# Side-chain substitutions in a nanobody directed at a troponin C-like protein

The target is a troponin C-like protein from Apocrita.

Target sequence: SGEISFQDFCSLSSRFMEEDTDTEAMQQELREAFRLYDREGNGYITTDVFRDILHELDDALSPEELDMIIDEVDADGSGTVDFEEFMEVMTG

Starting nanobody, the binder (numbered sequentially along the chain): QVQLVESGGGLVQAGGSLRLSCAASGRTSRLFQMGWFRQAPGKEREFVAAIRLLIGSTYYADSVKGRFTISRDNAKNTVYLQMNSLKPEDTAVYYCAAFRGLLFSGSESRWAYWGQGTQVTVSS

Co-folded model of the target and the binder:
């Protein structure tokens, strides 16, 4: 839900990264995670915030690997990820 | 916009090994996962293994853990499936698949791109 802590969300999302998951439930959890970081409702998060989310989802990711993902996602160099991009990158 | 071409299938005796390859071409940016599914005669297509291309994380079906290894060569846009200790029940058409999401799914409906398949036959 939108009231779970960031750490609780990351624990749930880590399970989604390793197991076959229900798309509706996964989408709802990702939506709530996005809102946690976009509390003013601007419709985007910074790439720094996205980087933190990725690291929480998989703590084995090195700084170099995180940079590679961010560079691939932020190809236009905006420094932000809107909700549609976030969902597409996470779920495909 | 993404083409996948498998190779390396064939006939092998039980206990033997094979290595499958899958080369990706076309628009491969943001192609975050590649993997393998297989379909035995008269059965549904099933997940075998996947790898996240940027970071190297791997996932395996229980039936192949410890025997199969998926790996990648990003310079060649190619993934490999090393299949060891092969059993007759591994006999199937093996399909390479790919999609653009970071989150793993073993459901074939999430995988957008598919190869033509390569036959693996394990004789007893």
């Amino acid at each position: 839900s939108g009231e779970i802590s960031f750490q609780d969300f990351c624990s749930l999302s880590s399970r989604f990264m390793e197991e076959d998951t229900d798309t509706e439930a996964m989408q709802q959890e990702l939506r709530e995670a996005f809102r946690l970081y976009d509390r003013e409702g601007n419709g985007y998060i910074t790439t720094d915030v996205f980087r933190d989310i990725l690291h929480e989802l998989d703590d084995a990711l090195s700084p170099e690997e995180l940079d590679m993902i961010i560079d691939e996602v932020d190809a236009d160099g905006s420094g932000t990820v809107d909700f549609e991009e976030f969902m597409e990158v996470m779920t495909g | 916009q993404v083409q996948l071409v498998e190779s390396g299938g064939g006939l092998v005796q039980a206990g033997g090994s094979l290595r499958l390859s899958c080369a990706a071409s076309g628009r491969t940016s943001r192609l975050f996962q590649m993997g393998w599914f297989r379909q035995a005669p008269g059965k549904e297509r099933e997940f075998v293994a996947a790898i996240r291309l940027l970071i190297g994380s791997t996932y395996y079906a229980d039936s192949v853990k410890g025997r199969f290894t998926i790996s990648r060569d990003n310079a060649k846009n190619t993934v490999y499936l090393q299949m060891n200790s092969l059993k007759p029940e591994d006999t199937a058409v093996y399909y390479c698949a790919a999609f653009r999401g970071l989150l793993f799914s073993g459901s074939e409906s999430r995988w957008a791109y598919w190869g033509q398949g390569t036959q693996v036959t394990v004789s007893s």

All structures and effects on binding are computed estimates, and none has been tested by experiment.

## 1. Leu103Gln

The first mutant, Leu103Gln in the binder's CDR3, is predicted to destabilize binding. A polar amide replaces a hydrocarbon side chain, but neither version can be placed reliably on the target, so no contact explains the difference. The starting design remains the parent sequence, against which the next mutant is judged.

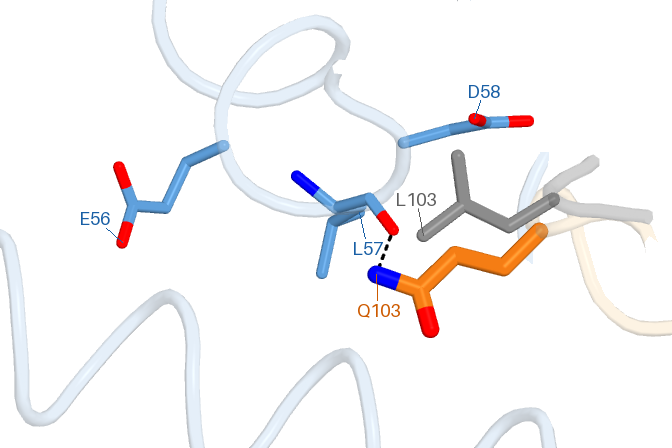
Leu103Gln near target Glu56, Leu57 and Asp58, with the old binder overlaid on the new pose; in close-ups the old side chain is gray, the new one orange and target residues blue. Throughout, dashed lines are the polar contacts of just the one model drawn; the discussion ignores those that don't recur across predictions.

## 2. Leu102Val

As far as binding the target goes, Leu102Val is expected to be detrimental. This CDR3 side chain stays hydrophobic but becomes shorter. The binder's placement is again uncertain with either residue, leaving the cause open, and Leu102 is retained.

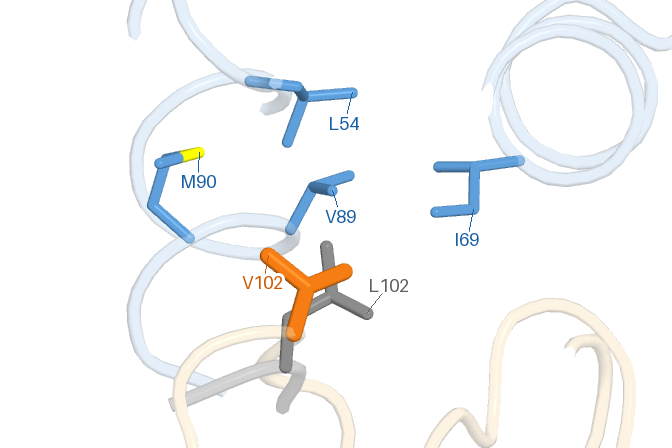
Leu102Val with target Leu54, Ile69, Val89 and Met90.

## 3. Phe99Arg

The predicted effect of Phe99Arg on binding is strongly positive. With phenylalanine at this CDR3 position, the binder has no well-defined orientation. With arginine it settles into one, the new side chain forming a salt bridge with target Asp22 and a hydrogen bond to the backbone of target Thr91. A long cation plausibly suits this acidic loop and the nearby helix end far better than an aromatic ring does. The mutant becomes the parent sequence.

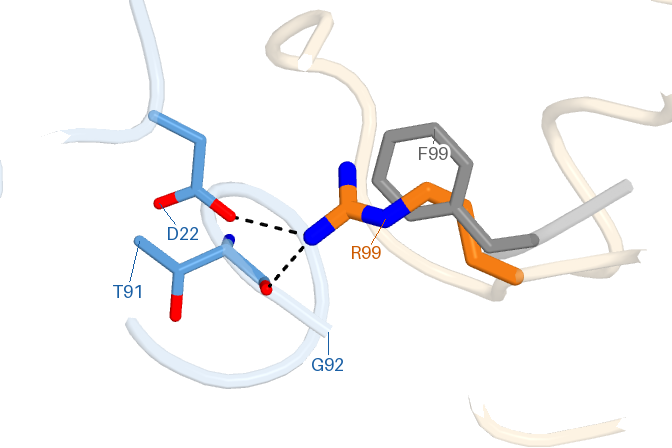
Phe99Arg with target Asp22, Thr91 and Gly92.

## 4. Ser105Gly

Here Ser105Gly, in CDR3, lowers predicted binding. Serine and glycine both only graze target Asp20 and Asp22. Elsewhere, binder Arg52 and Tyr59 gain hydrogen bonds to the backbone of target Met17, and Arg52 also rests against that residue. These gains do not explain the decline, though glycine may make the loop more flexible and costlier to order. Ser105 stays.

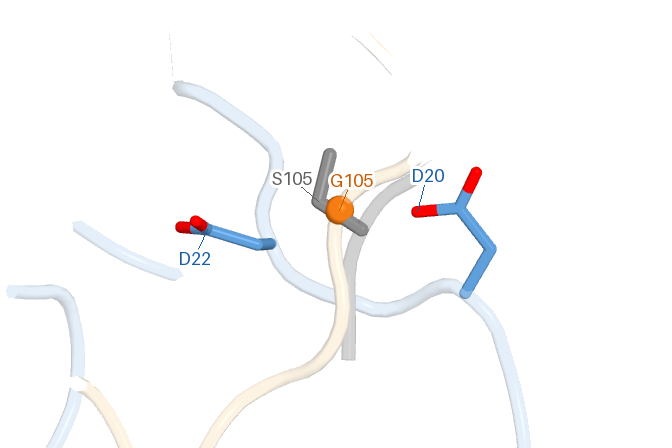
Ser105Gly with target Asp20 and Asp22.

## 5. Tyr59Val

Tyr59Val renders the binder more potent at binding the target, by prediction. The CDR2 tyrosine only brushes target Met17, and valine lies just as lightly against Met17 and Glu18. Meanwhile binder Arg52 gains a hydrogen bond to the Met17 backbone, and both Arg52 and binder Ile55 close against that methionine. A smaller side chain may let CDR2 sit more snugly, although the same Arg52 contacts arise in Ser105Gly without a net benefit. Val59 joins Arg99 in the parent sequence.

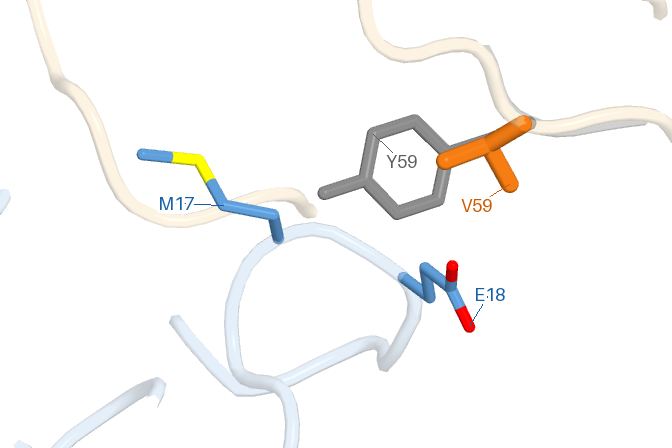
Tyr59Val with target Met17 and Glu18.

## 6. Leu103Glu

For the mutant Leu103Glu, the computed verdict is a severe destabilization of binding. In the parent sequence, Leu103 nestles among target Phe16, Thr21, Asp22 and Met90, and its backbone hydrogen-bonds to that of Met90. With glutamate, no dependable binding geometry remains. The likely reason is that a carboxylate would have to shed water in a partly hydrophobic site while facing the like charge of Asp22. The substitution is discarded.

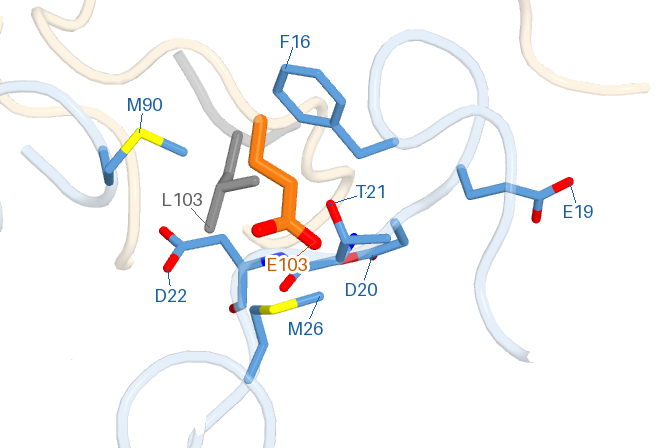
Leu103Glu overlaid on the earlier pose, with target Phe16, Thr21, Asp22 and Met90 among the residues shown.

## 7. Leu103Ser

For binding to the target, Leu103Ser is predicted to be highly detrimental. Serine gives up the leucine's contacts and lies against target Met17 as the binder shifts position. Binder Arg52 and Ile55 lose their hold on Met17. In the new arrangement, binder Phe32 meets target Val73, binder Leu54 meets target Met68, and Arg52 forms a salt bridge with target Asp58. These contacts do not compensate, which suggests that the leucine anchors the original orientation. Leu103 is kept.

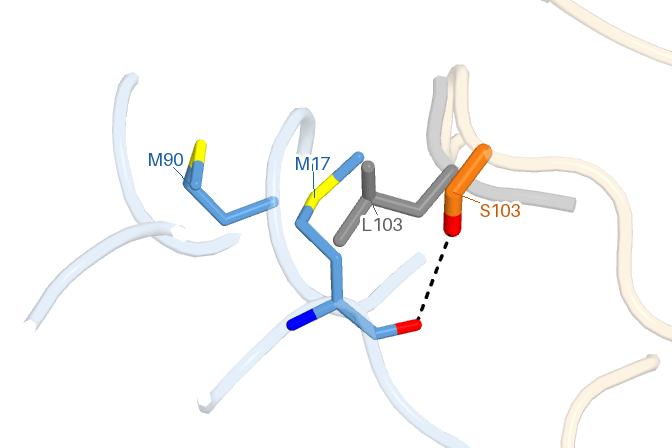
Leu103Ser with target Met17 and Met90, the old binder overlaid on the new pose.

## 8. Leu103Gln with Val59 and Arg99

The modeled effect of Leu103Gln on binding, now in the current parent sequence, is strongly negative. The leucine's seat between target Phe16 and Met90 gives way to an uncertain placement of the whole binder. Glutamine is uncharged and close to leucine in size, so neither charge nor lost bulk alone accounts for all the mutants here. The common thread appears to be the loss of a nonpolar surface. The parent sequence is unchanged.

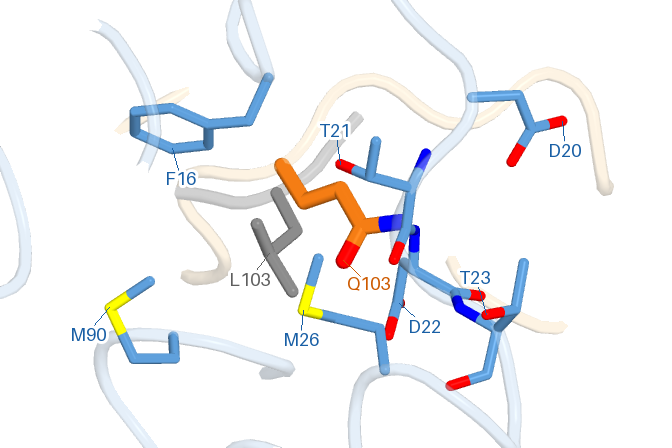
Leu103Gln overlaid on the earlier pose, with target Phe16, Thr21, Asp22 and Met90 among the residues shown.

## 9. Arg110Gln

Here Arg110Gln lowers the expected binding. Arg110, in CDR3, forms a salt bridge with target Asp22 and donates a hydrogen bond to the backbone of target Thr91. Glutamine makes neither interaction and only skims Asp22. The shorter, neutral side chain presumably lacks both the reach and the charge to link these sites, and Arg110 is retained.

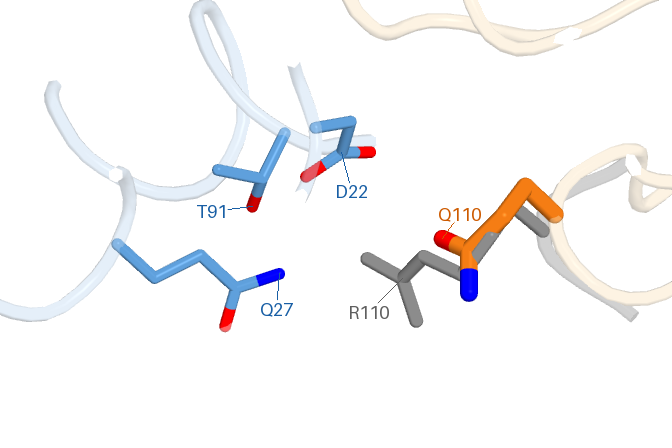
Arg110Gln with target Asp22, Gln27 and Thr91.

## 10. Arg52Leu

Arg52Leu is predicted to make the binder more potent toward the target. The CDR2 arginine hydrogen-bonds to the backbones of target Phe16 and Met17 and leans on Met17, whereas leucine has no persistent partner. Binder Ile55 also leaves Met17, and binder Phe104 and Gly106 lose contacts with target Asp20. The contacts therefore do not explain the gain. One possibility is that holding a charge beside the methionine costs more than its hydrogen bonds repay. Leu52 enters the parent sequence.

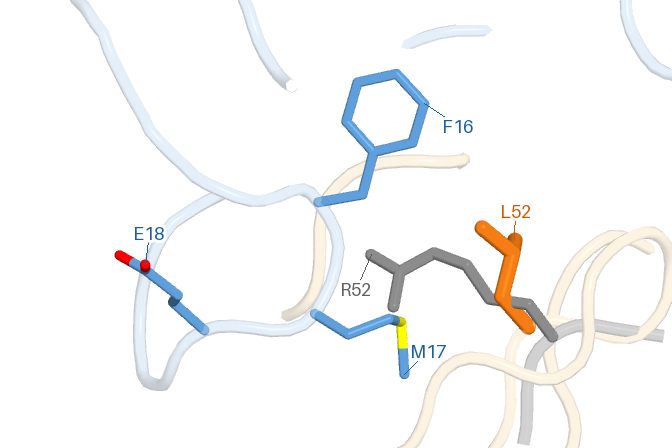
Arg52Leu with target Phe16, Met17 and Glu18.

## 11. Arg99Pro

The mutant Arg99Pro is computed to be strongly destabilizing for binding. At this stage Arg99 hydrogen-bonds to the backbone of target Thr91; with proline, the complex loses its defined geometry. Proline has no charge or hydrogen-bond donor and may also distort the base of CDR3. Its resemblance in outcome to phenylalanine suggests a need for a cationic donor here. The substitution is not carried forward.

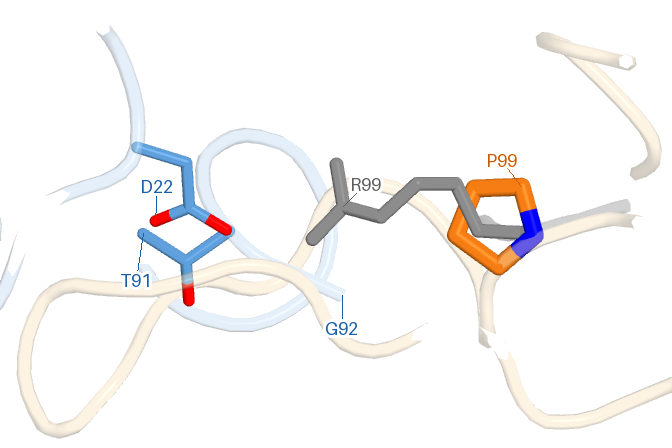
Arg99Pro overlaid on the earlier pose, with target Asp22, Thr91 and Gly92.

## 12. Gln33Asp

Where binding is concerned, Gln33Asp is expected to be very harmful. This CDR1 glutamine makes no lasting contact with the target, yet the aspartate mutant cannot be positioned with any certainty. No lost contact accounts for this. Added negative charge may be unwelcome near so acidic a target, or glutamine may support the binder's own loops. Gln33 stays.

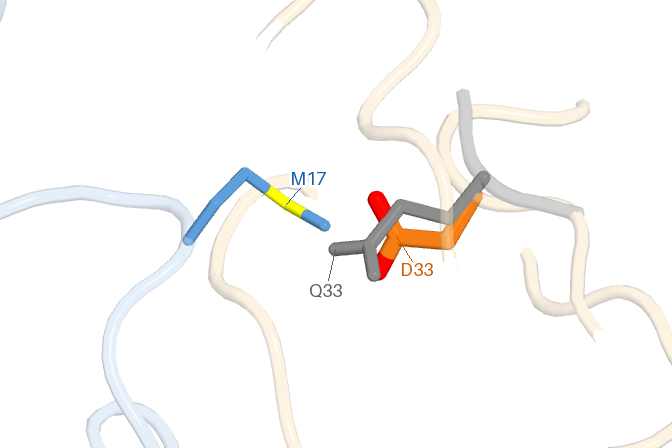
Gln33Asp overlaid on the earlier pose, with target Met17.

## 13. Phe32Met

The effect of Phe32Met on predicted binding is sharply negative. The CDR1 ring lies against Glu72 and Val89 on the target's helices, whereas methionine keeps only Glu72. Binder Arg30 also loses its hydrogen bonds to target Glu72 and Val73 and its packing against Val73. A new salt bridge from binder Arg100 to target Glu88 does not make up the difference. The broad, rigid ring probably braces CDR1 in a way a flexible chain cannot, and Phe32 is kept.

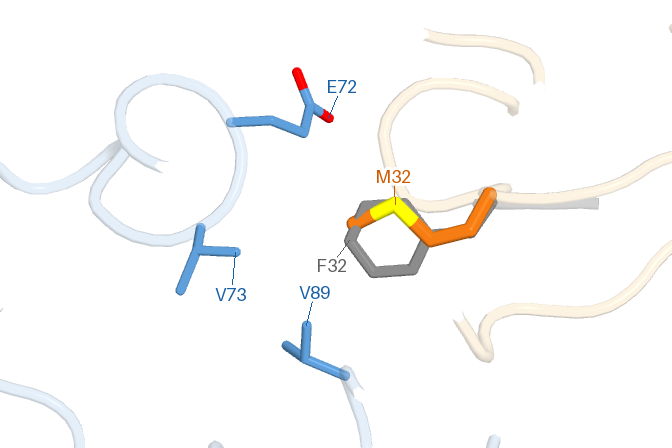
Phe32Met with target Glu72, Val73 and Val89.

## 14. Arg30Thr

Here Arg30Thr greatly lowers computed binding. Arg30, in CDR1, lies along target Val73 and Glu85, forms a salt bridge with Glu85 and hydrogen-bonds to the Val73 backbone, while its own backbone bonds to target Glu72. The threonine mutant has no trustworthy orientation. A short, neutral residue is unlikely to replace an arginine that contributes both its hydrocarbon stem and its charged tip. Arg30 remains.

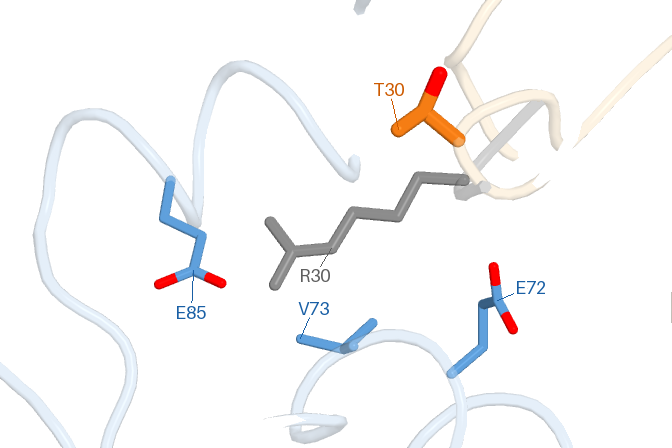
Arg30Thr overlaid on the earlier pose, with target Glu72, Val73 and Glu85.

## 15. Ile55Thr

Ile55Thr leaves the binder much less potent in the modeled interaction with the target. The CDR2 isoleucine rests on the target helix at Glu65 and Ile69. Threonine retains both partners and adds target Leu61, so the pattern of contacts does not explain the drop. Their chemistry may, since a hydroxyl group is a poor substitute for hydrocarbon beside Ile69. Ile55 is retained.

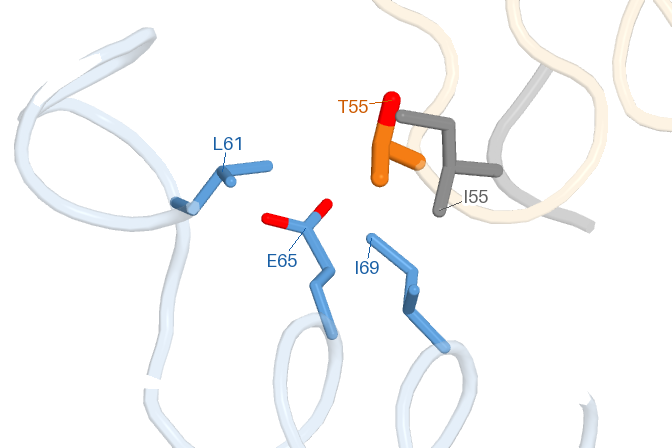
Ile55Thr with target Leu61, Glu65 and Ile69.

## 16. Arg99Lys

The mutant Arg99Lys is predicted to stabilize binding. In place of the arginine's hydrogen bond to target Thr91, lysine forms a salt bridge with target Asp22, touches target Gly92 and hydrogen-bonds to its backbone. Other CDR3 residues engage too: Arg100 meets target Glu88, Gly101 pairs backbone to backbone with Gly92, and Phe104 regains target Asp20. Binder Arg30 loses its packing against target Glu85. Lysine preserves the positive charge, and its smaller head may let the loop approach more closely. This mutant becomes the parent sequence.

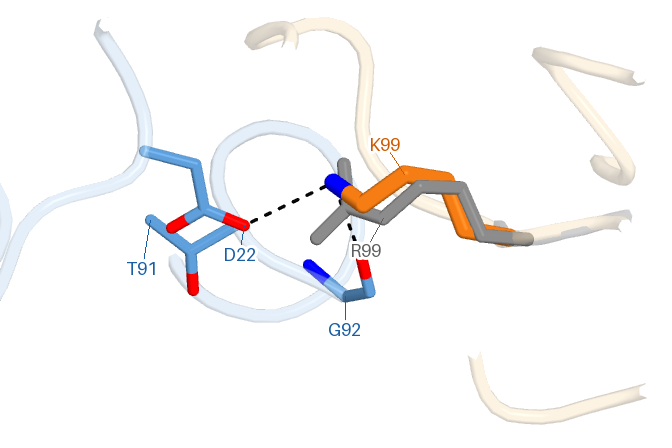
Arg99Lys with target Asp22, Thr91 and Gly92.

## 17. Ile51Gln

As far as binding goes, Ile51Gln is computed to be severely detrimental. Ile51, in CDR2, has only a glancing contact with target Met17, yet glutamine leaves the binder's placement unresolved. So slight a contact hardly explains the result. This position commonly faces a nanobody's core, where a polar group could unsettle the loop. Ile51 stays.

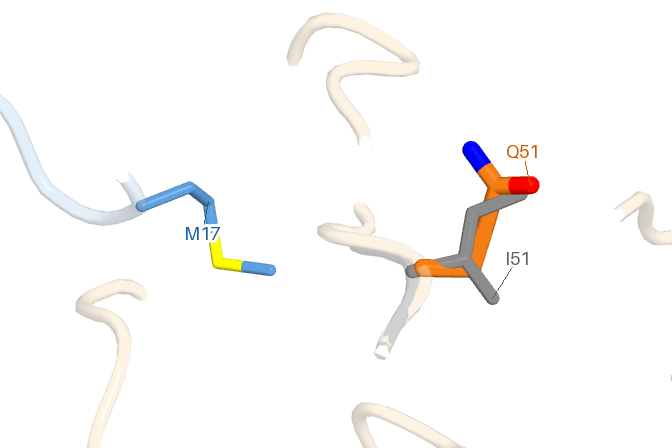
Ile51Gln overlaid on the earlier pose, with target Met17.

## 18. Leu54Arg

The expected effect of Leu54Arg on binding is strongly negative. The CDR2 leucine sits against target Ile69 and Glu72, and with arginine no reliable complex emerges. Despite the nearby glutamate, a bulky cation seems ill suited to covering Ile69. The substitution is discarded.

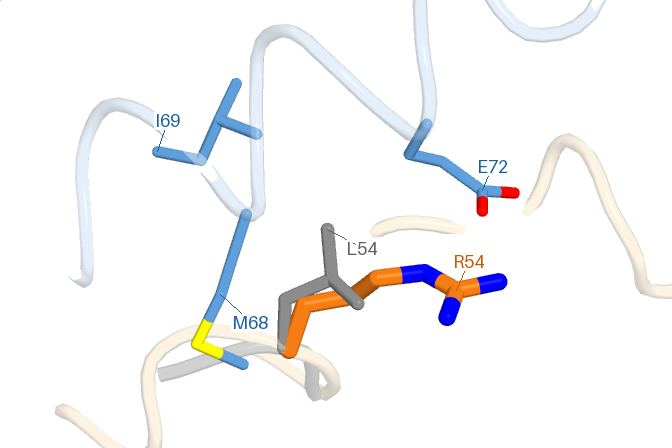
Leu54Arg overlaid on the earlier pose, with target Met68, Ile69 and Glu72.

## What the target asks of a binder

The best design overall is the parent sequence established in mutant 16, which differs from the start by Arg52Leu, Tyr59Val and Phe99Lys. Its modeled interface is well defined, and its predicted binding is far better than that of the starting nanobody.

Final sequence: QVQLVESGGGLVQAGGSLRLSCAASGRTSRLFQMGWFRQAPGKEREFVAAILLLIGSTVYADSVKGRFTISRDNAKNTVYLQMNSLKPEDTAVYYCAAKRGLLFSGSESRWAYWGQGTQVTVSS

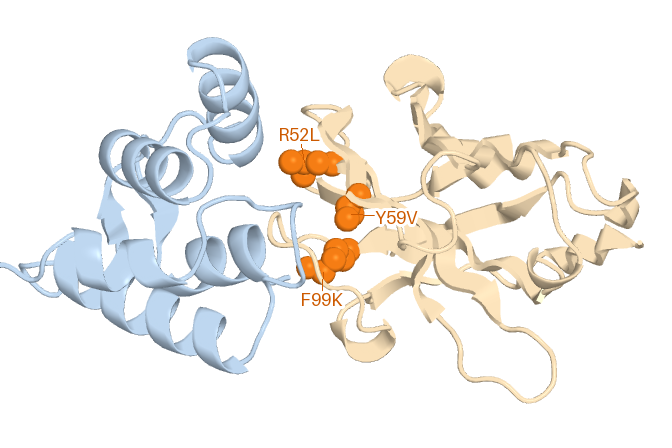
The whole final complex, with the target pale blue, the binder pale orange and side chains that differ from the start as orange spheres.

The predictions favor a hydrophobic center in CDR3. Binder Leu102 contacts target Phe16, Ile69 and Val89, and Leu103 lies against Phe16 and Met90. Their backbones hydrogen-bond to the target helix end at Val89 and Met90, while that of binder Phe104 pairs with the target loop at Phe16, Thr21 and Asp22. On the target's helices, an aromatic ring is preferred at binder position 32 and aliphatic side chains at 54 and 55. Leu52 and Val59 give target Met17 nonpolar neighbors, both touching it in the final model.

Around this center, the models favor long cations at particular sites: binder Lys99 and Arg110 by target Asp22, and binder Arg30 by target Glu85. Positive charge is not a general remedy for this acidic target, since leucine fares better than arginine at binder positions 52 and 54. The predictions also argue against polar replacements at binder positions 51, 55 and 103, aspartate at 33, proline at 99 and glycine at 105.